The starting design is a 78-residue minibinder that sets three helices and a connecting loop against intestinal fatty acid-binding protein, mainly on a helical stretch of the target and a loop beside it. All structures and outcomes described here are computed predictions, not laboratory measurements.

Target sequence: MAFDGNWKVDRSENYEKFMEQMGINIMKRKLGAHDNLKITIQQEGNKFTVKESSTFRNVEIIFMLGVNFEYSLADGTELSGTWNLEGNKLVGKFNRKDNGKELKAFREIVGDELIQTYIYEGVEAKRIFKRV

Starting design: SEEEQLAEYTGLLLEAFSRIESLEEFLEFALGFVKSVMEDSDGSDSEKALFTRVAANYAIRNYGSEDAARQIYEQAAQ

The predicted pose of the binder on its target:
Amino acid sequence: MAFDGNWKVDRSENYEKFMEQMGINIMKRKLGAHDNLKITIQQEGNKFTVKESSTFRNVEIIFMLGVNFEYSLADGTELSGTWNLEGNKLVGKFNRKDNGKELKAFREIVGDELIQTYIYEGVEAKRIFKRV
Amino acid sequence: SEEEQLAEYTGLLLEAFSRIESLEEFLEFALGFVKSVMEDSDGSDSEKALFTRVAANYAIRNYGSEDAARQIYEQAAQ
């Protein structure tokens, strides 16, 4: 499947500003900015298995397209929402459990890169991954 | 509280450092990390001092390298 593979973060755009907008403390922001995040994605029909290996944690996340699930970001922010496929793009719509505000996320393959986009309260950030 | 927050920060740093396998990798990470922290206008002096001290102490305790600790403090002073 198009997203399947082992991915390592190559670069980020506006990620510290996004984390600041999210209210993430300075220590977590600096760790996040220097993190060598790796993710493994495996899709089986509507089921996605995503393994994250990072400075903060190693976790496995399983979700079904269109099915609500709960997810904690590495900083501890708890989210509830869904991923859906819209064409060749994963579209994530989440709300923070602590304040109800919306967090949008996207995953898209562009060339050999996986582009992960976040939008929160007018701040857009990207993390760009390459296959490893 | 500030004390609880700084303790949490210390724990996060130590866990991150524990994932690094060599002194060379550690020092490269620590120098870049401290530089970034010191250049951040939003960080408090207490936080900046904590980050520097924890990294320098880790160099001594886990690698026995007073030289690495000195380099970390020198980076923070720039």
């Amino acid at each position: 499947m198009a997203f399947d593979g082992n991915w390592k973060v190559d670069r980020s755009e506006n990620y510290e500003k996004f984390m600041e907008q999210m209210g993430i403390n300075i220590m977590k922001r600096k760790l996040g900015a220097h993190d060598n995040l790796k993710i493994t994605i495996q899709q089986e029909g509507n089921k996605f298995t995503v393994k994250e290996s990072s400075t903060f944690r190693n976790v496995e996340i399983i979700f079904m397209l269109g099915v609500n699930f709960e997810y904690s970001l590495a900083d501890g922010t708890e989210l509830s929402g869904t991923w859906n496929l819209e064409g060749n793009k994963l579209v994530g719509k989440f709300n923070r459990k602590d304040n109800g505000k919306e967090l949008k996320a996207f995953r898209e393959i562009v060339g050999d890169e996986l582009i992960q986009t976040y939008i929160y309260e007018g701040v857009e950030a990207k993390r760009i991954f390459k296959r490893v | 509280s500030e004390e609880e927050q700084l303790a949490e920060y210390t724990g996060l740093l130590l866990e991150a450092f524990s994932r690094i396998e060599s002194l060379e990798e550690f020092l490269e990470f620590a120098l870049g990390f401290v530089k970034s922290v010191m250049e951040d206008s939003d960080g408090s002096d207490s936080e900046k001092a904590l980050f520097t001290r924890v990294a320098a102490n880790y160099a001594i305790r886990n690698y026995g390298s007073e030289d690495a600790a000195r380099q970390i403090y020198e980076q923070a002073a720039q």

On binder helix 1, Glu8 forms a salt bridge with target Lys28, Tyr9 lies against target Asn25 and Met27, and Leu12 meets target Lys28. Binder Ala16 and Arg19 reach target Thr55, with the arginine hydrogen bonding to its backbone. On helix 2, Phe29 rests on target His34, Phe33 spans target Met27, Lys30 and Leu31, and Ser36 and Val37 engage target Lys30. The binder loop carries Asp40, which pairs with that lysine, and Asp42, which sits near target Glu20. Helix 3 brings Phe51 against target Met27.

The first step, Y9F+L13A, performs on a par with the starting design in silico, so the start remains the parent, the best design so far. Without its hydroxyl, the ring at binder position 9 keeps target Met27 and trades target Asn25 for Leu31. Binder Leu13 only grazes the target, so alanine removes little, and binder Glu47 picks up a contact with target Met27. These small gains and losses may cancel.

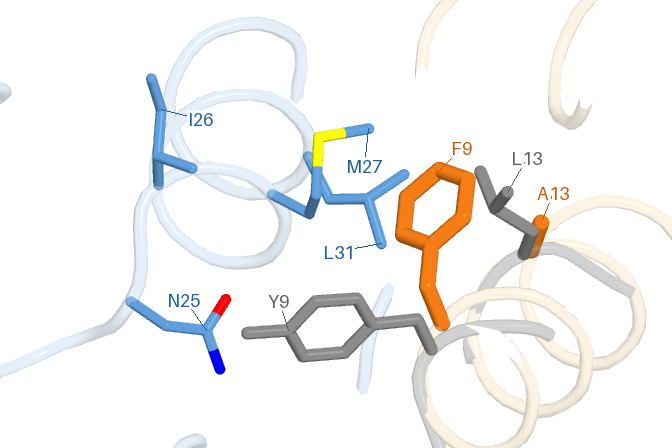
Y9F+L13A near target Asn25, Ile26, Met27 and Leu31, with old side chains in gray, new ones in orange and target residues in blue. Only one of the repeated predictions is pictured each time, with dashes for its possible hydrogen bonds; the text counts only contacts that most of the models share.

D42E+G43A outperforms the parent in silico and takes its place. In the binder loop, Glu42 remains near the like charge of target Glu20, and Ala43 brushes target Ile26 as lightly as glycine does. The contacts do not explain the gain, and neither substitution can be credited alone.

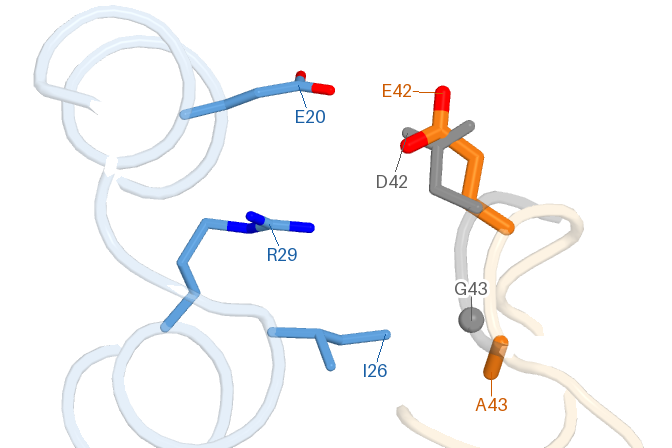
D42E+G43A beside target Glu20, Ile26 and Arg29.

For A16I+S36Q, the predicted effect is strongly negative. In the parent, binder Ala16 fits against target Leu31 and binder Ser36 hydrogen bonds to target Lys30. The variant cannot be placed reliably on the target, so its contacts are unknown. Both substitutions enlarge small interface residues, which makes crowding a plausible cause.

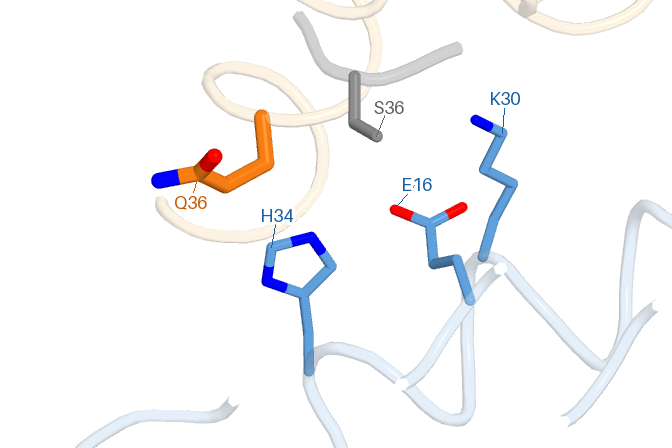
S36Q with target Glu16, Lys30 and His34.

A16I+G32K underperforms in silico. Binder Ile16 keeps target Leu31 and also reaches target Phe56, while position 32 on helix 2 hardly meets target His34 as either glycine or lysine. Helix 1 rearranges its contacts: Leu12 and Leu13 gain target Leu31, and Leu12 leaves target Met27. The branched isoleucine may disturb how this helix sits, although a cost from the lysine is also possible.

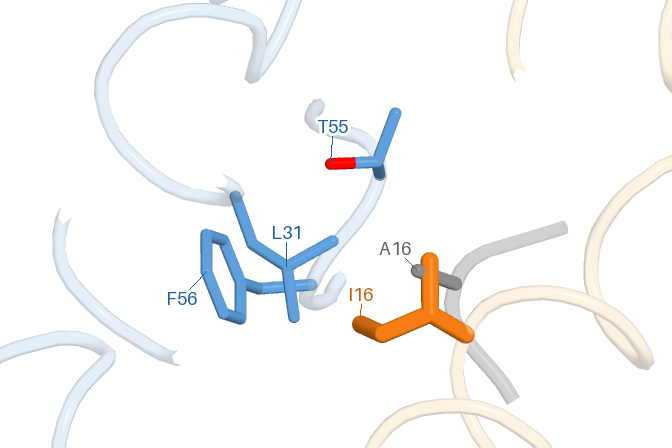
A16I next to target Leu31, Thr55 and Phe56.

The predicted effect of L12W+F29S is negative. Tryptophan at binder position 12 meets the same target residues as leucine, Met27 and Lys28, so its bulk finds no new partner. Serine at position 29 gives up the ring's contacts with target Leu31 and His34. That lost nonpolar cover is the more visible explanation, but the pair does not isolate it.

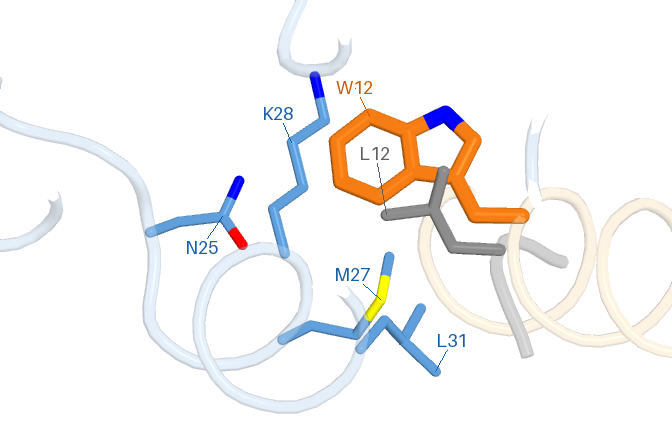
L12W among target Asn25, Met27, Lys28 and Leu31.

With Y9Q+A43G, the design underperforms the parent in silico. Binder Gln9 retains target Met27 but loses target Asn25, and the restored Gly43 stays in marginal contact with target Ile26. A flexible amide offers methionine less nonpolar surface than an aromatic ring does, and glycine may loosen the loop, so either could contribute.

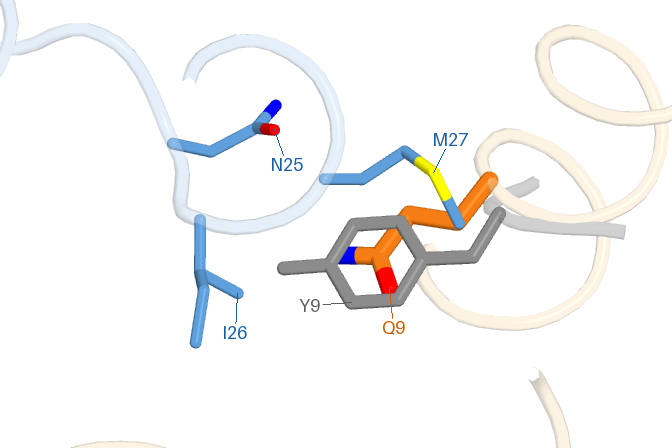
Y9Q alongside target Asn25, Ile26 and Met27.

F33L has a positive predicted effect and is carried forward. Leucine on binder helix 2 keeps target Lys30 and Leu31 while releasing target Met27, and binder Phe51 now reaches target Lys30 as well. The smaller side chain still suits the target's leucine and the hydrocarbon stem of its lysine, and it may leave neighboring residues more room to settle.

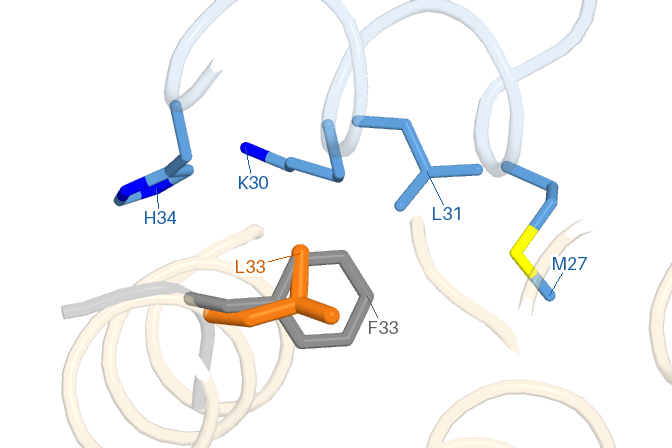
F33L with target Met27, Lys30, Leu31 and His34.

L33D underperforms the new parent by a wide margin in silico. Binder Leu33 lies against target Lys30 and Leu31, whereas the aspartate variant has no dependable bound arrangement. An acid might seem a good match for a nearby lysine, but this position appears to face nonpolar surface, where burying a charge is costly.

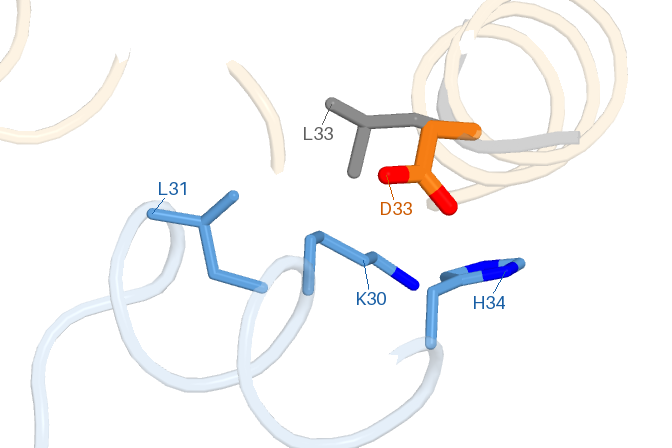
L33D, overlaid on the parent's pose, near target Lys30, Leu31 and His34.

For E47L+F51V, the predicted effect is strongly positive, and the variant becomes the parent. Both positions lie on binder helix 3. Glu47 only skims target Ile26, but leucine packs against it, matching one aliphatic side chain with another. Val51 keeps target Met27 and lets go of target Lys30, while binder Ala16 gains contact with target Leu31. New hydrophobic packing and reduced bulk may together seat the binder better, though their shares cannot be separated.

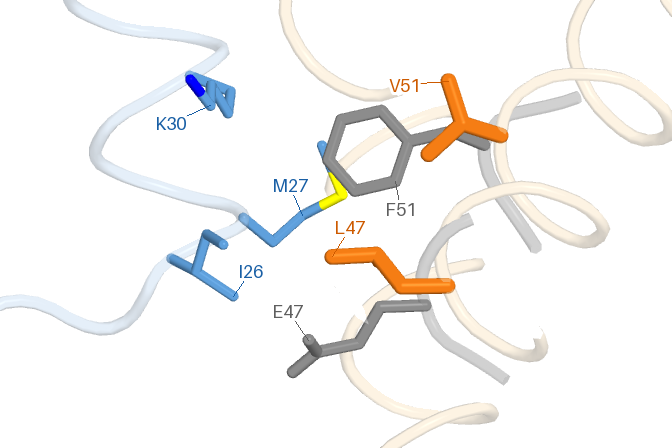
E47L+F51V beside target Ile26, Met27 and Lys30.

E42T is neutral in silico, and the parent stays. Threonine removes the binder's negative charge near target Glu20 and makes only glancing contact with target Ile26. Relieving the apparent repulsion brings no clear benefit, perhaps because water already screens these charges.

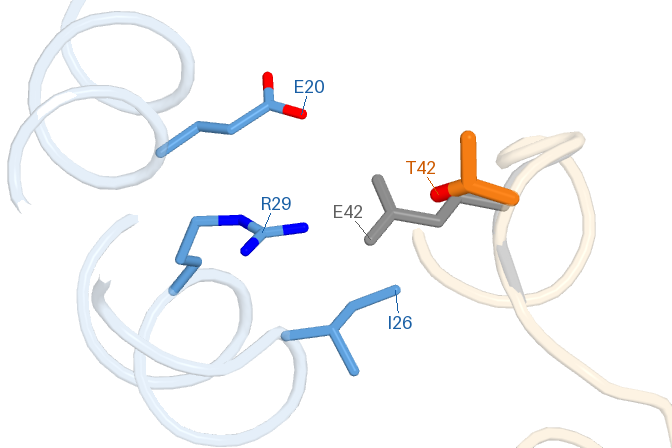
E42T near target Glu20, Ile26 and Arg29.

Y9Q, now made alone, has a negative predicted effect. In this parent, binder Tyr9 covers target Asn25, Ile26 and Met27, of which glutamine retains only the methionine. Binder Ala16 also loses target Leu31. The cost here belongs to position 9, and suggests that the broad ring helps hold helix 1 in place.

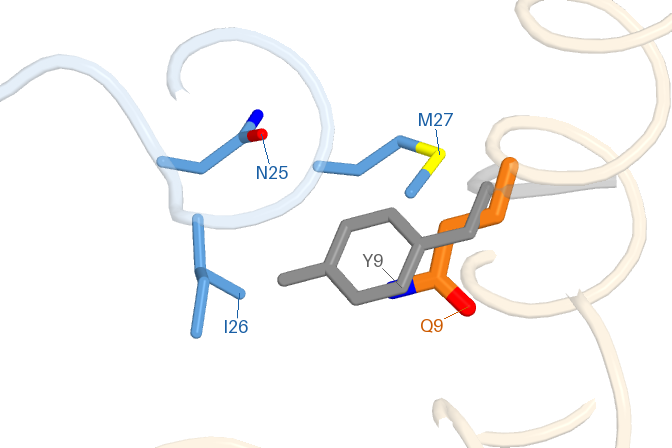
Y9Q with target Asn25, Ile26 and Met27.

E42H leaves the prediction essentially unchanged and is not kept. Like threonine, histidine in the binder loop removes the like-charge pairing with target Glu20 and scarcely reaches target Ile26. Neither side chain appears to find a useful partner.

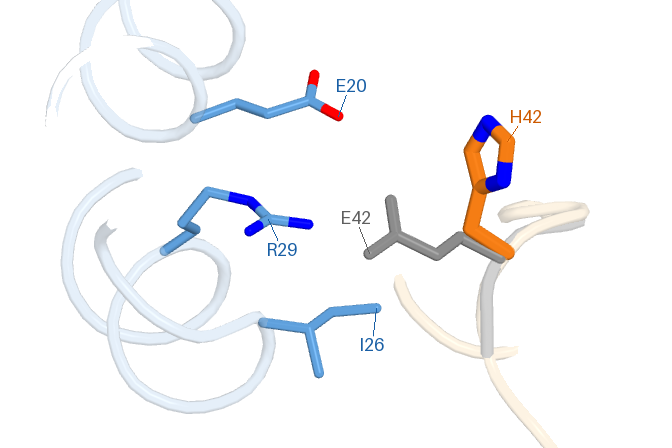
E42H beside target Glu20, Ile26 and Arg29.

S36Q+E42F markedly underperforms in silico. Binder Ser36 hydrogen bonds to target Lys30 and His34 and also nestles against the histidine. The longer glutamine bonds to target Glu16 and His34, and touches target Lys30 without a hydrogen bond. Binder Phe42 makes no lasting contact. Because position 42 tolerates other changes and both variants carrying S36Q fare very poorly, the glutamine is the likelier cause, though it is not tested alone.

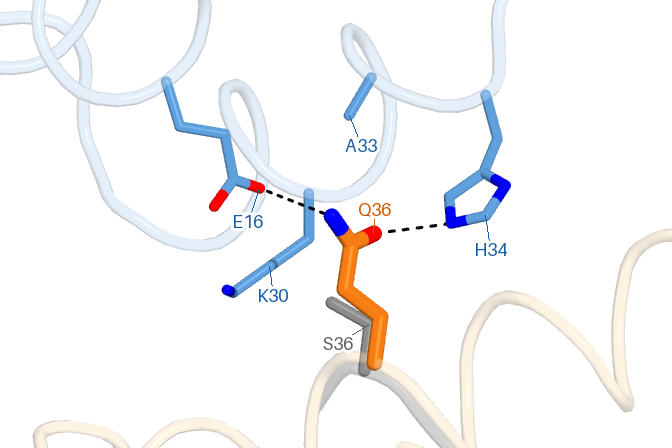
S36Q among target Glu16, Lys30, Ala33 and His34.

E15D+R19N comes out level with the parent in silico and is not adopted. Binder position 15 loses only a faint contact with target Thr55. Binder Arg19 hydrogen bonds to the backbone of target Thr55 and Phe56 and extends to target Arg57, whereas the shorter asparagine keeps its bond and packing with target Thr55 alone. Binder Ile20 and Phe29 gain contacts with that threonine, which may compensate.

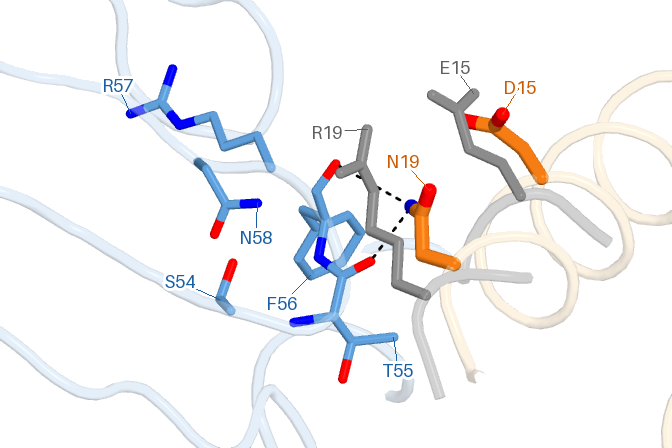
E15D+R19N along target Ser54, Thr55, Phe56, Arg57 and Asn58.

The predicted effect of Y9I is strongly negative. Isoleucine retains target Met27 but loses target Asn25 and Ile26. Farther along helix 1, binder Leu12 loses target Met27 and binder Ala16 loses target Leu31, while binder Leu33 gains the methionine. Hydrophobicity alone seems insufficient at position 9, probably because a short, branched side chain lacks the reach and flat face of a ring.

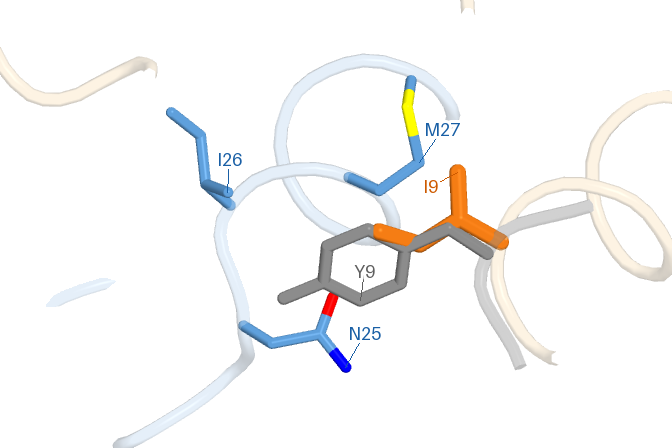
Y9I next to target Asn25, Ile26 and Met27.

E42Q+A43V makes no appreciable difference in silico, so the parent is retained. Binder Gln42 sits uncharged at the edge of target Glu20, and binder Val43 makes fuller contact with target Ile26. Binder Tyr9 meanwhile loses target Asn25, so any benefit in the loop may be offset elsewhere.

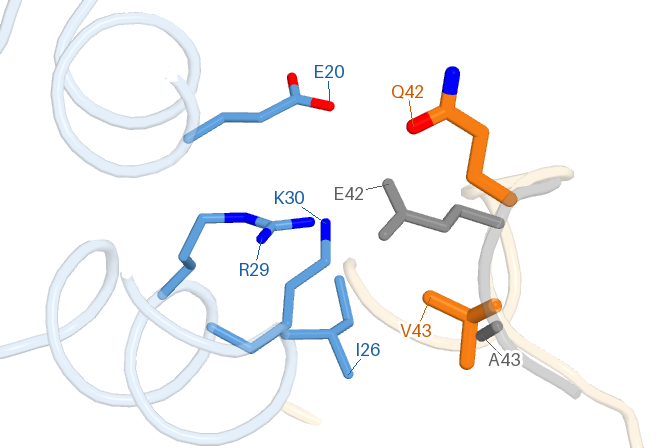
E42Q+A43V with target Glu20, Ile26, Arg29 and Lys30.

The best design of the series carries F33L+D42E+G43A+E47L+F51V. It far outperforms the start in silico, and its interface is predicted with confidence.

Final design: SEEEQLAEYTGLLLEAFSRIESLEEFLEFALGLVKSVMEDSEASDSLKALVTRVAANYAIRNYGSEDAARQIYEQAAQ

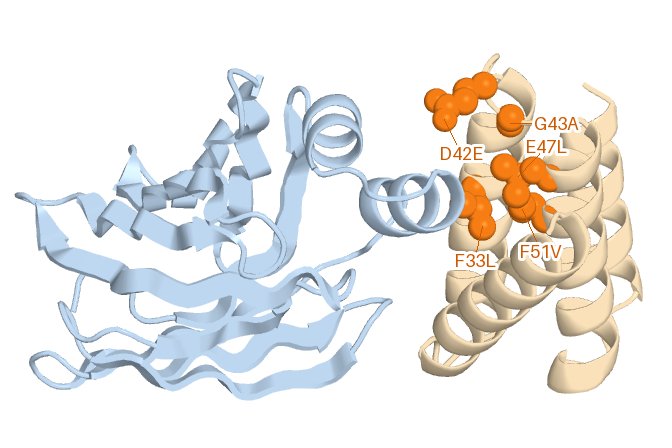
The whole final complex, with the target in pale blue, the binder in pale orange and side chains that differ from the start as orange spheres.

Against this target, the predictions favor a closely fitted nonpolar surface over target Ile26, Met27, Leu31 and the stem of Lys30. Binder position 9 does best with an aromatic ring: tyrosine is retained, and phenylalanine is tolerated together with L13A. Leucine is preferred to phenylalanine at 33, and Leu47 with Val51 is the favored pair on helix 3. The best design also keeps Leu12, Phe29 and the small Ala16, with Ser36 hydrogen bonding to target Lys30 and His34, although the evidence for these four comes from paired substitutions. Its salt bridge from Asp40 to target Lys30 persists but is untested.

At the margins, binder position 42 accepts several polar side chains, and positions 15 and 19 tolerate being shortened together. The predictions disfavor glutamine or isoleucine at 9 and aspartate at 33, as well as the pairs that enlarge Ala16 or Ser36 or remove the ring at 29.